# Reading a minibinder interface on MoaE

The target is MoaE, a molybdenum cofactor biosynthesis protein from a Thermoplasmata archaeon. The binding site spans several strands, two helices and the loops beside them, mixing charged side chains with nonpolar patches.

Target sequence: MSPVQALKELGAPGLGGIVLFVGRVRPDRTRLGRVRALTYESHRALALEEFRALEAEARERYEVGRIVIWHRIGTVPVAEPSVVIGAASAHRRAAFDATSMLIERLKSDVPLWKSERVRPGRPLRRRPSRGPARSAG

Starting binder, 63 residues: QTPREAFKKQLKKYKLKPSYPAKQPAGVLKASEKVEPLTKAREEMKALKRKIFAEEDDDDDFF

In silico complex, binder last:
């Protein structure tokens, strides 16, 4: 999945405004350790039907010429792109508004779920916590 | 019940399997791909996703 390829697919004569959003996996700190990757699960047909519906809605609400909605599934390491959303239009406002709507609606409507893959801190040679759980790591 | 567990339970209701194959990345979902409709399962999954999303109330970027 390449943001550069997505940008090329958005290009067309007359579409002077292009907006591209690239979501990359962040190395967030969690209670269980630092995130090393995210694993995304979905159902292909259900997710693609929602993508199609969202694209149609964006075209109905905004004057956009081309739209890209790409999302990875499986395990995505830190710093790699996991989502690319973009729109191209004659005027920049439509591209910004459509892209913003698609980002929010992808989060609310598309059956994607993620789980964090973390690397626990270096195991201590000291006594482990007596709490109810340790990192599953 | 976690969001992942809720989604998997909903998929089982319709005898559907998740698209998380093996250890390799499963690929990329692209809006340009055509699929056969799954009308009732789609609407119920959308409602579940919206409920989970509203309950999380999280301003997280996608990633």
């Amino acid at each position: 999945m390449s943001p550069v390829q997505a940008l090329k697919e958005l290009g067309a004569p007359g579409l002077g405004g292009i907006v591209l959003f690239v979501g990359r996996v962040r190395p967030d700190r969690t209670r269980l350790g630092r995130v090393r990757a995210l694993t995304y699960e979905s159902h292909r047909a259900l997710a693609l039907e929602e993508f199609r519906a969202l694209e149609a809605e964006a075209r109905e609400r905004y004057e956009v010429g081309r739209i890209v909605i790409w999302h990875r599934i499986g395990t995505v390491p830190v710093a790699e792109p996991s989502v690319v959303i973009g729109a191209a239009s004659a005027h920049r406002r439509a591209a910004f508004d459509a892209t913003s709507m698609l980002i929010e609606r992808l989060k609310s409507d598309v059956p994607l779920w993620k789980s964090e893959r973390v690397r626990p801190g270096r195991p201590l040679r000291r006594r482990p916590s007596r709490g109810p759980a340790r990192s599953a790591g | 019940q976690t969001p992942r567990e809720a989604f998997k339970k909903q998929l089982k209701k319709y005898k559907l399997k998740p698209s998380y194959p093996a250890k390799q990345p499963a690929g990329v979902l692209k809006a340009s791909e055509k699929v056969e409709p799954l009308t009732k399962a789609r609407e119920e999954m959308k409602a579940l996703k919206r409920k989970i999303f509203a309950e999380e109330d999280d301003d997280d970027d996608f990633f």

Nothing here is tested in an assay: all structures and effects on binding are model predictions. Each candidate adds substitutions to the running best, initially the starting binder, and is compared with it. Substitutions always refer to the binder.

## The short strand and the loops

Does L11D/V28Y/P37R/D59Q leave binding unchanged? No, predicted binding goes down. In the starting binder, L11 of the first helix rests against target H43 and V28 of the strand against target M1, while loop residues P37 and D59 only graze the target. The candidate has no reliable pose. A charge replacing leucine or a bulky ring replacing valine could be responsible.

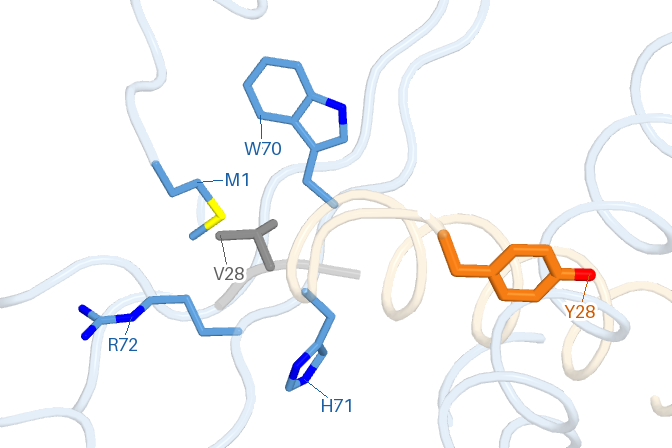
V28Y near target M1, W70 and H71, with the variant laid onto the earlier pose; close-ups show old side chains gray, new ones orange and target residues blue. Here and below, any dashes link polar atoms that lie close in one sampled model; the description keeps to bonds found in a majority of the models.

Does S19T/Y20G/K30R/F62Y strengthen, weaken or preserve binding? It roughly preserves it, by this estimate, and is not kept. Binder T19 retains serine's hydrogen bonds to the backbone of target S42 and R44. G20 gives up tyrosine's packing on target T39, E41 and G74, though binder P21 now reaches T39. R30 lies against target W70 as lysine does, and the ring at 62 moves from target F21, I103 and K107 to R26 and D28. The large Y20 side chain appears dispensable here.

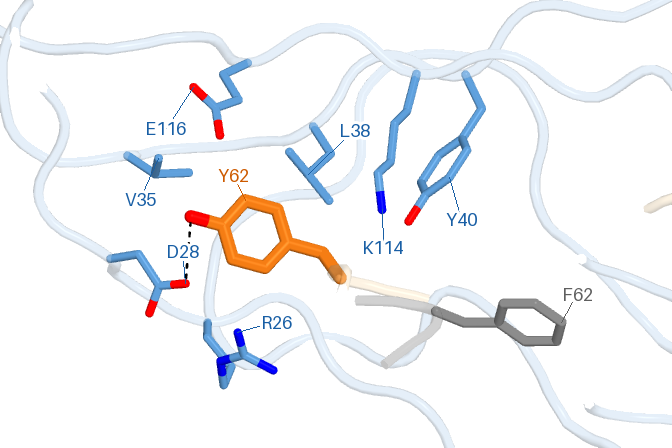
F62Y near target R26, D28 and K114, with the old binder laid onto the new pose.

Is Y20R/L38F/K49V/F63D affinity-enhancing, affinity-reducing or neutral? Affinity-reducing, in the model, with no dependable pose. Besides changing Y20 and binder L38, which touches target A45 and L46, it shortens K49, a second-helix residue that hydrogen-bonds to the backbone of target V110 and L112. It also puts an acid where the terminal F63 meets target Y40 and V83. Any of these could cost binding.

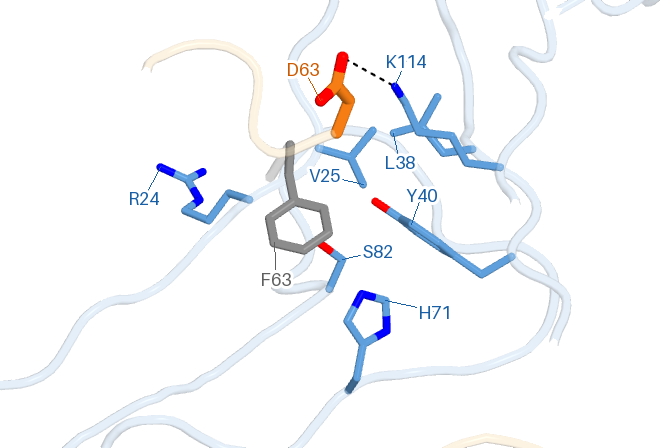
F63D near target R24, Y40 and S82.

## The first helix and the tail

Is K8L/F62Y good or bad for binding? Good, by prediction, and it becomes the running best. Binder L8 forfeits lysine's salt bridge to target E41, but binder R4, already paired with that acid, now also packs against it. In the tail, Y62 hydrogen-bonds to target H71 and nestles against V83, L106 and K107. Tyrosine suits a site offering both nonpolar surface and a polar partner, although neither substitution is isolated.

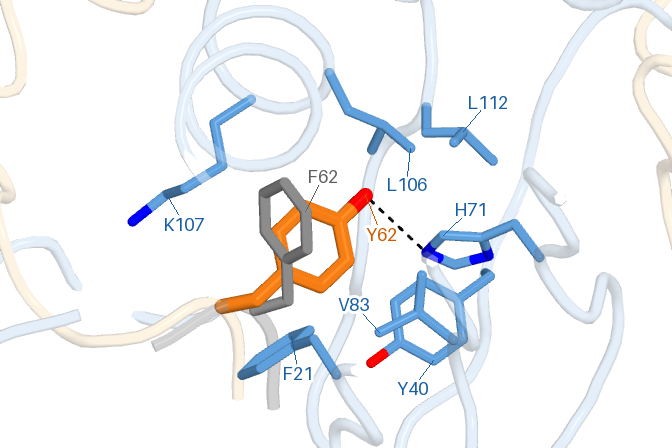
F62Y among target H71, V83, L106 and K107.

Does D58S/Y62F do anything to binding at all? Not really, the prediction is about level, and the running best stands. Position 58 has no lasting contact either way. Binder F62 loses the hydrogen bond to target H71 and packs only against K107. That bond is therefore a doubtful explanation for the previous gain.

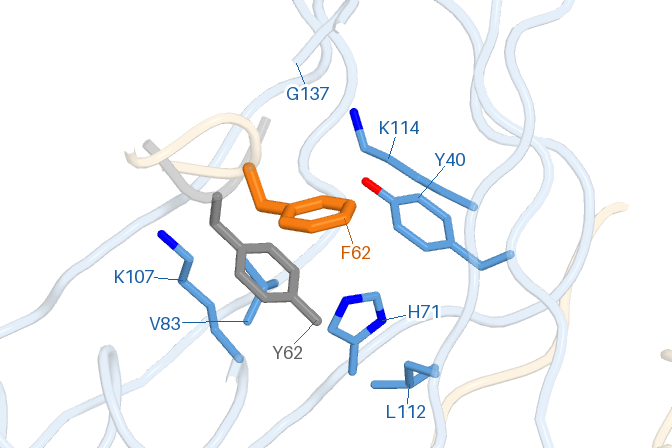
Y62F near target H71, V83 and K107.

## The two helices and their neighbours

Is K46M a gain, a loss or a wash? A large predicted loss, with no trustworthy pose. Binder K46, in the second helix, lies against target E50 and D109. Methionine has similar reach but no charge, so attraction to those two acids probably matters more than repulsion from nearby target R105. As a lone substitution, this is unusually direct evidence.

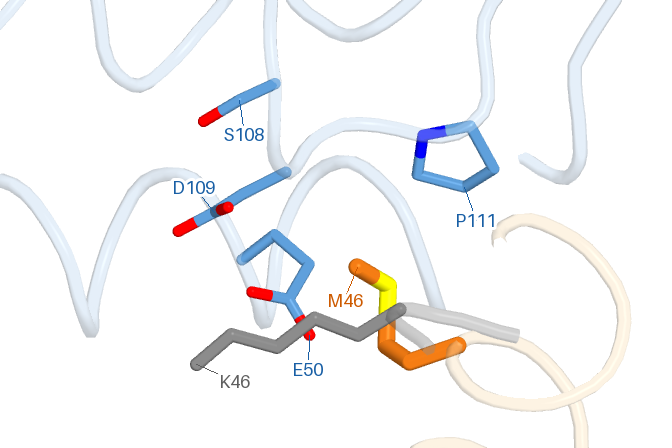
K46M near target E50 and D109.

Does F7Y/L16E/K46N/E56K leave binding unchanged? No, predicted binding drops sharply, and the model cannot place the binder with confidence. Binder F7 normally packs against target S42, P111 and W113, and L16 against H43, while E56 has no regular partner. Removing the charge at 46 again could suffice, so the other substitutions cannot be judged.

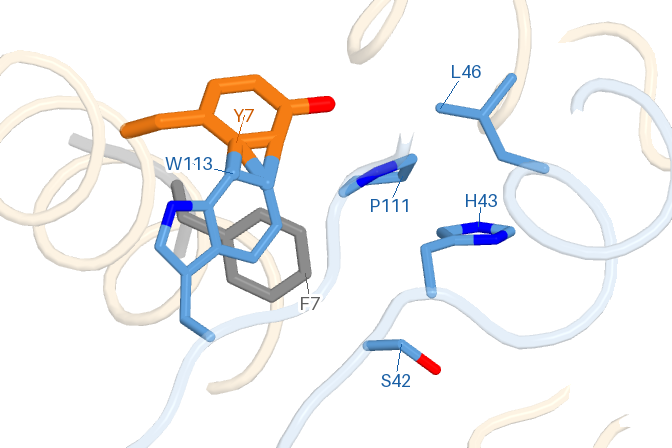
F7Y near target S42, P111 and W113.

What is the best estimate for F7Y/L29F: stronger, weaker or preserved binding? Preserved, approximately, so it is not carried forward. Binder Y7 keeps target W113 but leaves S42 and P111. On the strand, F29 retains the backbone hydrogen bond to target H71 and the packing on R44, L48 and I73, exchanging F51 for A47. Both sites seem to accept these aromatic replacements without rewarding them.

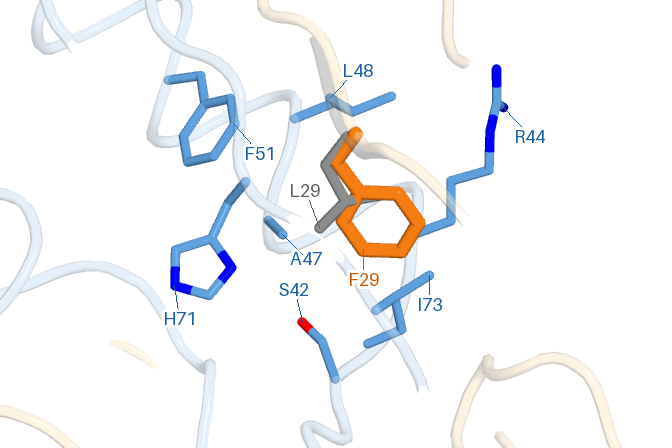
L29F among target R44, A47, L48, F51 and I73.

How does R4L/S19L/L38R/D61E classify for affinity? As strongly affinity-reducing in the prediction, with no settled pose. Leucine cannot replace binder R4's salt bridge to target E41, and R38 brings a charge to a contact with the nonpolar target L46. The candidate also alters binder S19, beside target H43, and D61, paired with target R26, so the cause stays open.

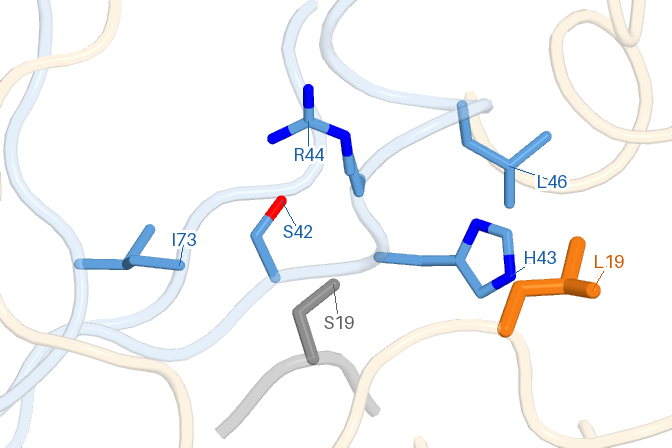
S19L near target S42, H43 and R44, with the variant laid onto the earlier pose.

Good or bad for binding: R4Y/R42F? Bad, according to the model, which finds no convincing pose. Binder R4 pairs with target E41, and binder R42 with target E50. Aromatic rings can pack but cannot form those salt bridges, suggesting that at least one of the charges is valuable.

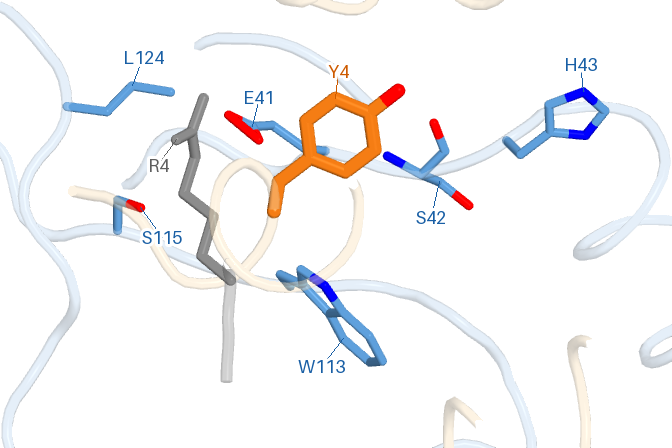
R4Y near target E41 and W113, with the variant laid onto the earlier pose.

Does F53R/Y62F affect binding at all? Yes, it is expected to weaken it, and the pose becomes uncertain. Y62F was tolerated earlier on this same running best, so suspicion falls on F53R. Binder F53, in the second helix, lies against target K107 and S108, where arginine would put one positive charge beside another.

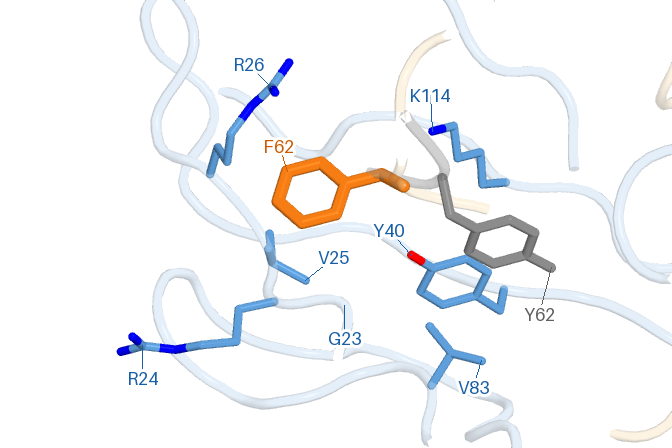
Y62F near target Y40, V83 and K114.

## The loop before the strand and the second helix

Gain, loss or wash for S19I/Y20G/P21G/E43L? A large predicted gain, making this the running best. Binder I19 keeps the backbone hydrogen bond to target S42, gives up serine's bond to R44, and packs against S42, H43, R44 and I73. G20 and G21 only brush the target, L43 makes no lasting contact, and binder L11 newly reaches target W113. Two glycines may let the loop seat the branched isoleucine, but no substitution earns the credit alone.

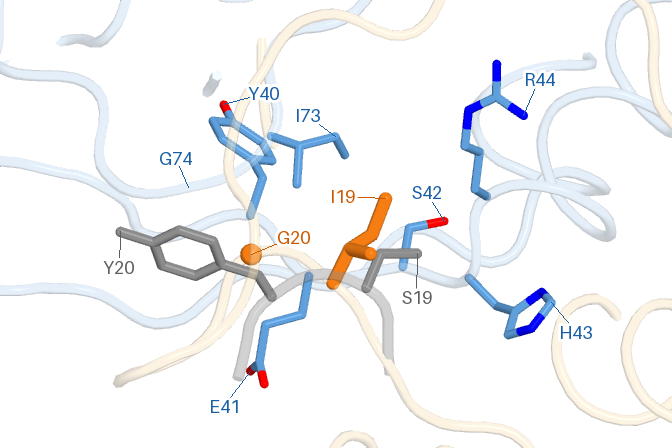
S19I and Y20G near target S42, H43, R44 and I73.

Does A41E leave binding unchanged? No, computed binding goes up, and this becomes the running best. Position 41, in the binder's second helix, only skims target L46 before and after. Elsewhere, binder F7 picks up target P111 and K49 picks up S108. The residue's own contacts do not explain the gain; an indirect effect on the helix is possible.

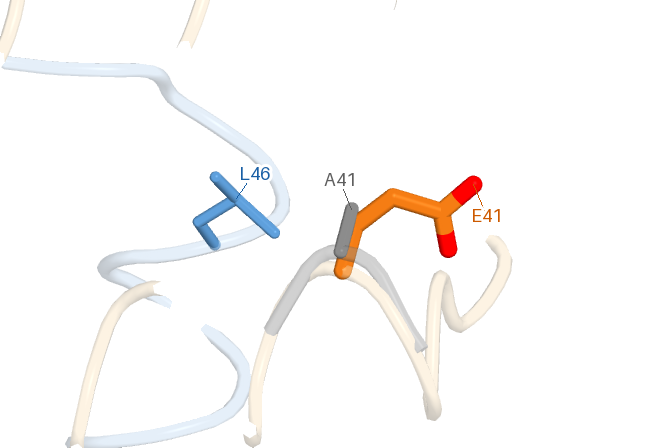
A41E beside target L46.

## The aromatic contacts and the strand

Would G21E/K30R/Y62V/F63Y strengthen, weaken or preserve binding? It weakens it greatly, by this estimate, leaving no reliable pose. Binder E21 puts an acid near target E41. V62 removes the ring lying against target K107, and Y63 adds a hydroxyl where phenylalanine meets target F21, G23 and V83. Each is a plausible cost, while K30R has already appeared in a neutral candidate.

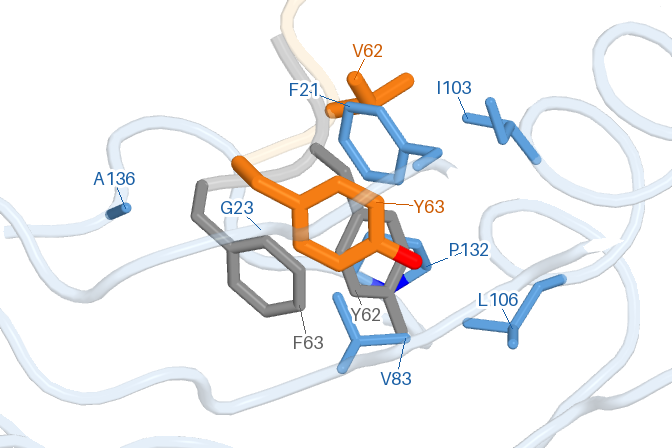
F63Y and Y62V near target F21, G23 and V83.

Which affinity category fits F7Y/I19V/K30R/Y62S? Strongly affinity-reducing, as modelled, with the binder's placement unresolved. F7Y and K30R have each been tolerated in other combinations. That points tentatively to the smaller side chains: valine offers less surface to target H43, R44 and I73, and serine cannot cover target K107 as a ring does.

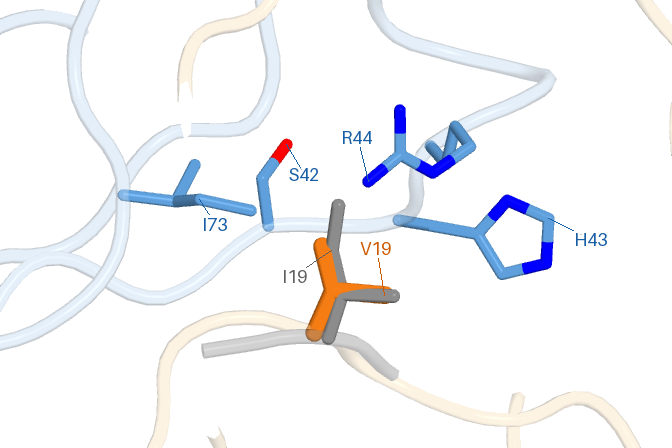
I19V among target S42, H43, R44 and I73.

Is V28Y/L29Q/F53Y/Y62D good or bad for binding? Very bad, the model predicts, and no clear pose emerges. Binder Q29 brings a polar amide to the nonpolar patch of target L48, F51 and I73. Position 62 again loses its ring, while the contacts of 28 with target M1 and of 53 with target K107 and S108 are also altered. Their shares cannot be separated.

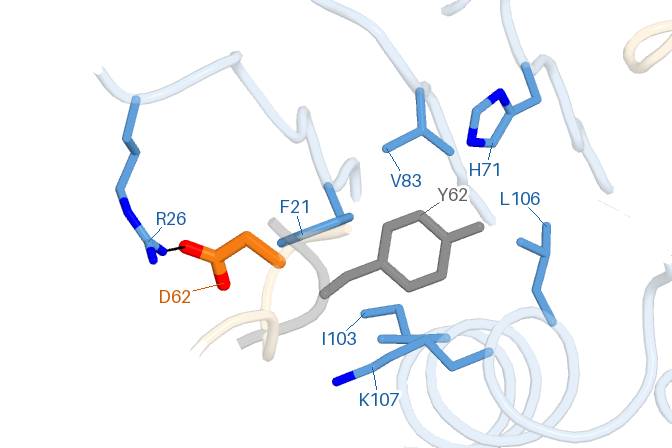
Y62D near target F21, V83 and K107.

Does F7M/K30R do anything to binding? Not appreciably, in the prediction, and the running best stays. Binder M7 covers target P111 and W113 as phenylalanine does, and R30 still rests against target W70, though binder K49 loses touch with target S108. Nonpolar bulk seems sufficient at 7, and either long basic side chain serves at 30.

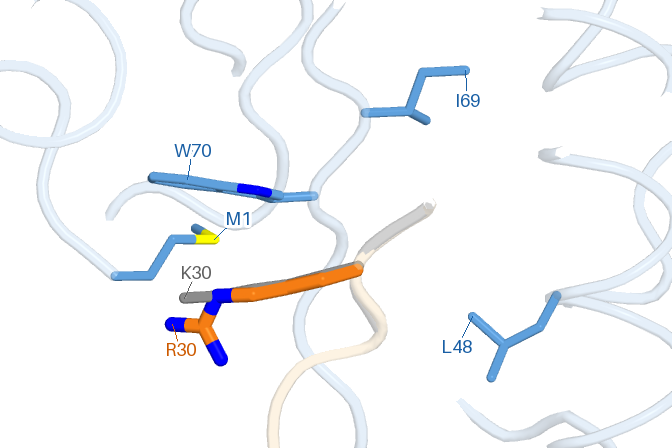
K30R beside target W70.

Is T2S/F7M a gain, a loss or a wash? A predicted wash, so it is not kept. Binder position 2 stays clear of the target, and M7 again packs on target P111 and W113. Binder D61 gains a salt bridge to target R26 while K49 slips from target S108, with no evident net benefit.

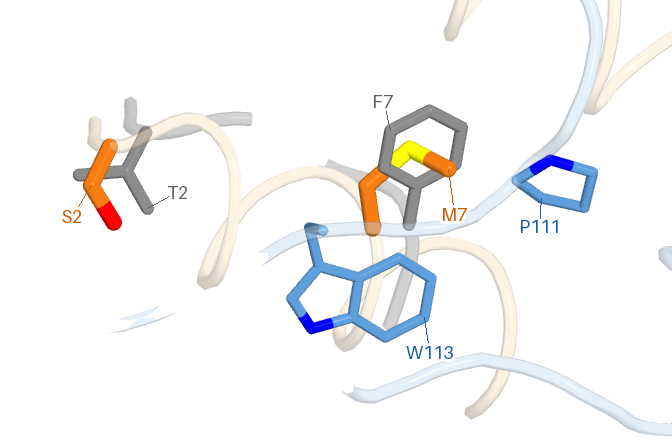
F7M and T2S, with target P111 and W113.

## What the target wants

The overall best carries K8L/S19I/Y20G/P21G/A41E/E43L/F62Y. It is predicted to bind far better than the starting binder, with a confidently modelled interface.

Final sequence: QTPREAFLKQLKKYKLKPIGGAKQPAGVLKASEKVEPLTKERLEMKALKRKIFAEEDDDDDYF

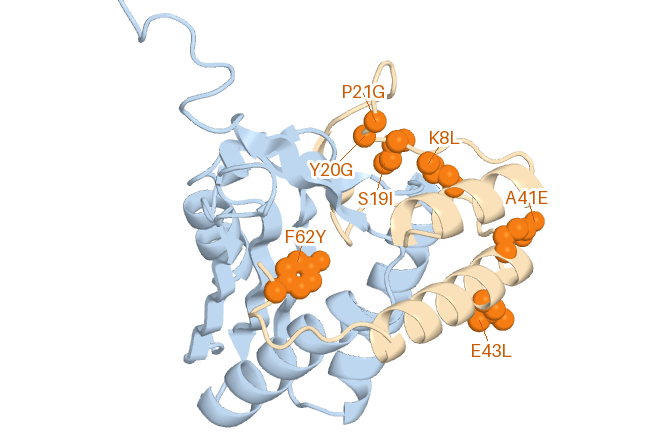
The final complex, with the target pale blue, the binder pale orange and side chains that differ from the start as orange spheres.

The predictions favor positive binder side chains facing the target's acids. K46, between target E50 and D109, has the clearest support. Binder R4 pairs with target E41, R42 with E50 and R50 with D109, while binder K49 hydrogen-bonds to the target backbone nearby.

They also favor a strand whose backbone, through binder 27, 29 and 31, pairs with target I73, H71 and I69, with leucine or phenylalanine at 29. Binder 7 suits phenylalanine or methionine against target P111 and W113. Isoleucine at 19 followed by two glycines is favored as a package, and glutamate at 41 helps for unclear reasons. Rings at binder 53, 62 and 63 complete the interface on target K107, S108, F21 and V83.

The predictions argue against neutralising binder K46. With less certainty, because the substitutions came in groups, they also discourage removing the arginines at 4 and 42, shrinking 19 or 62, and putting charged or strongly polar side chains at 29, 53 or 63.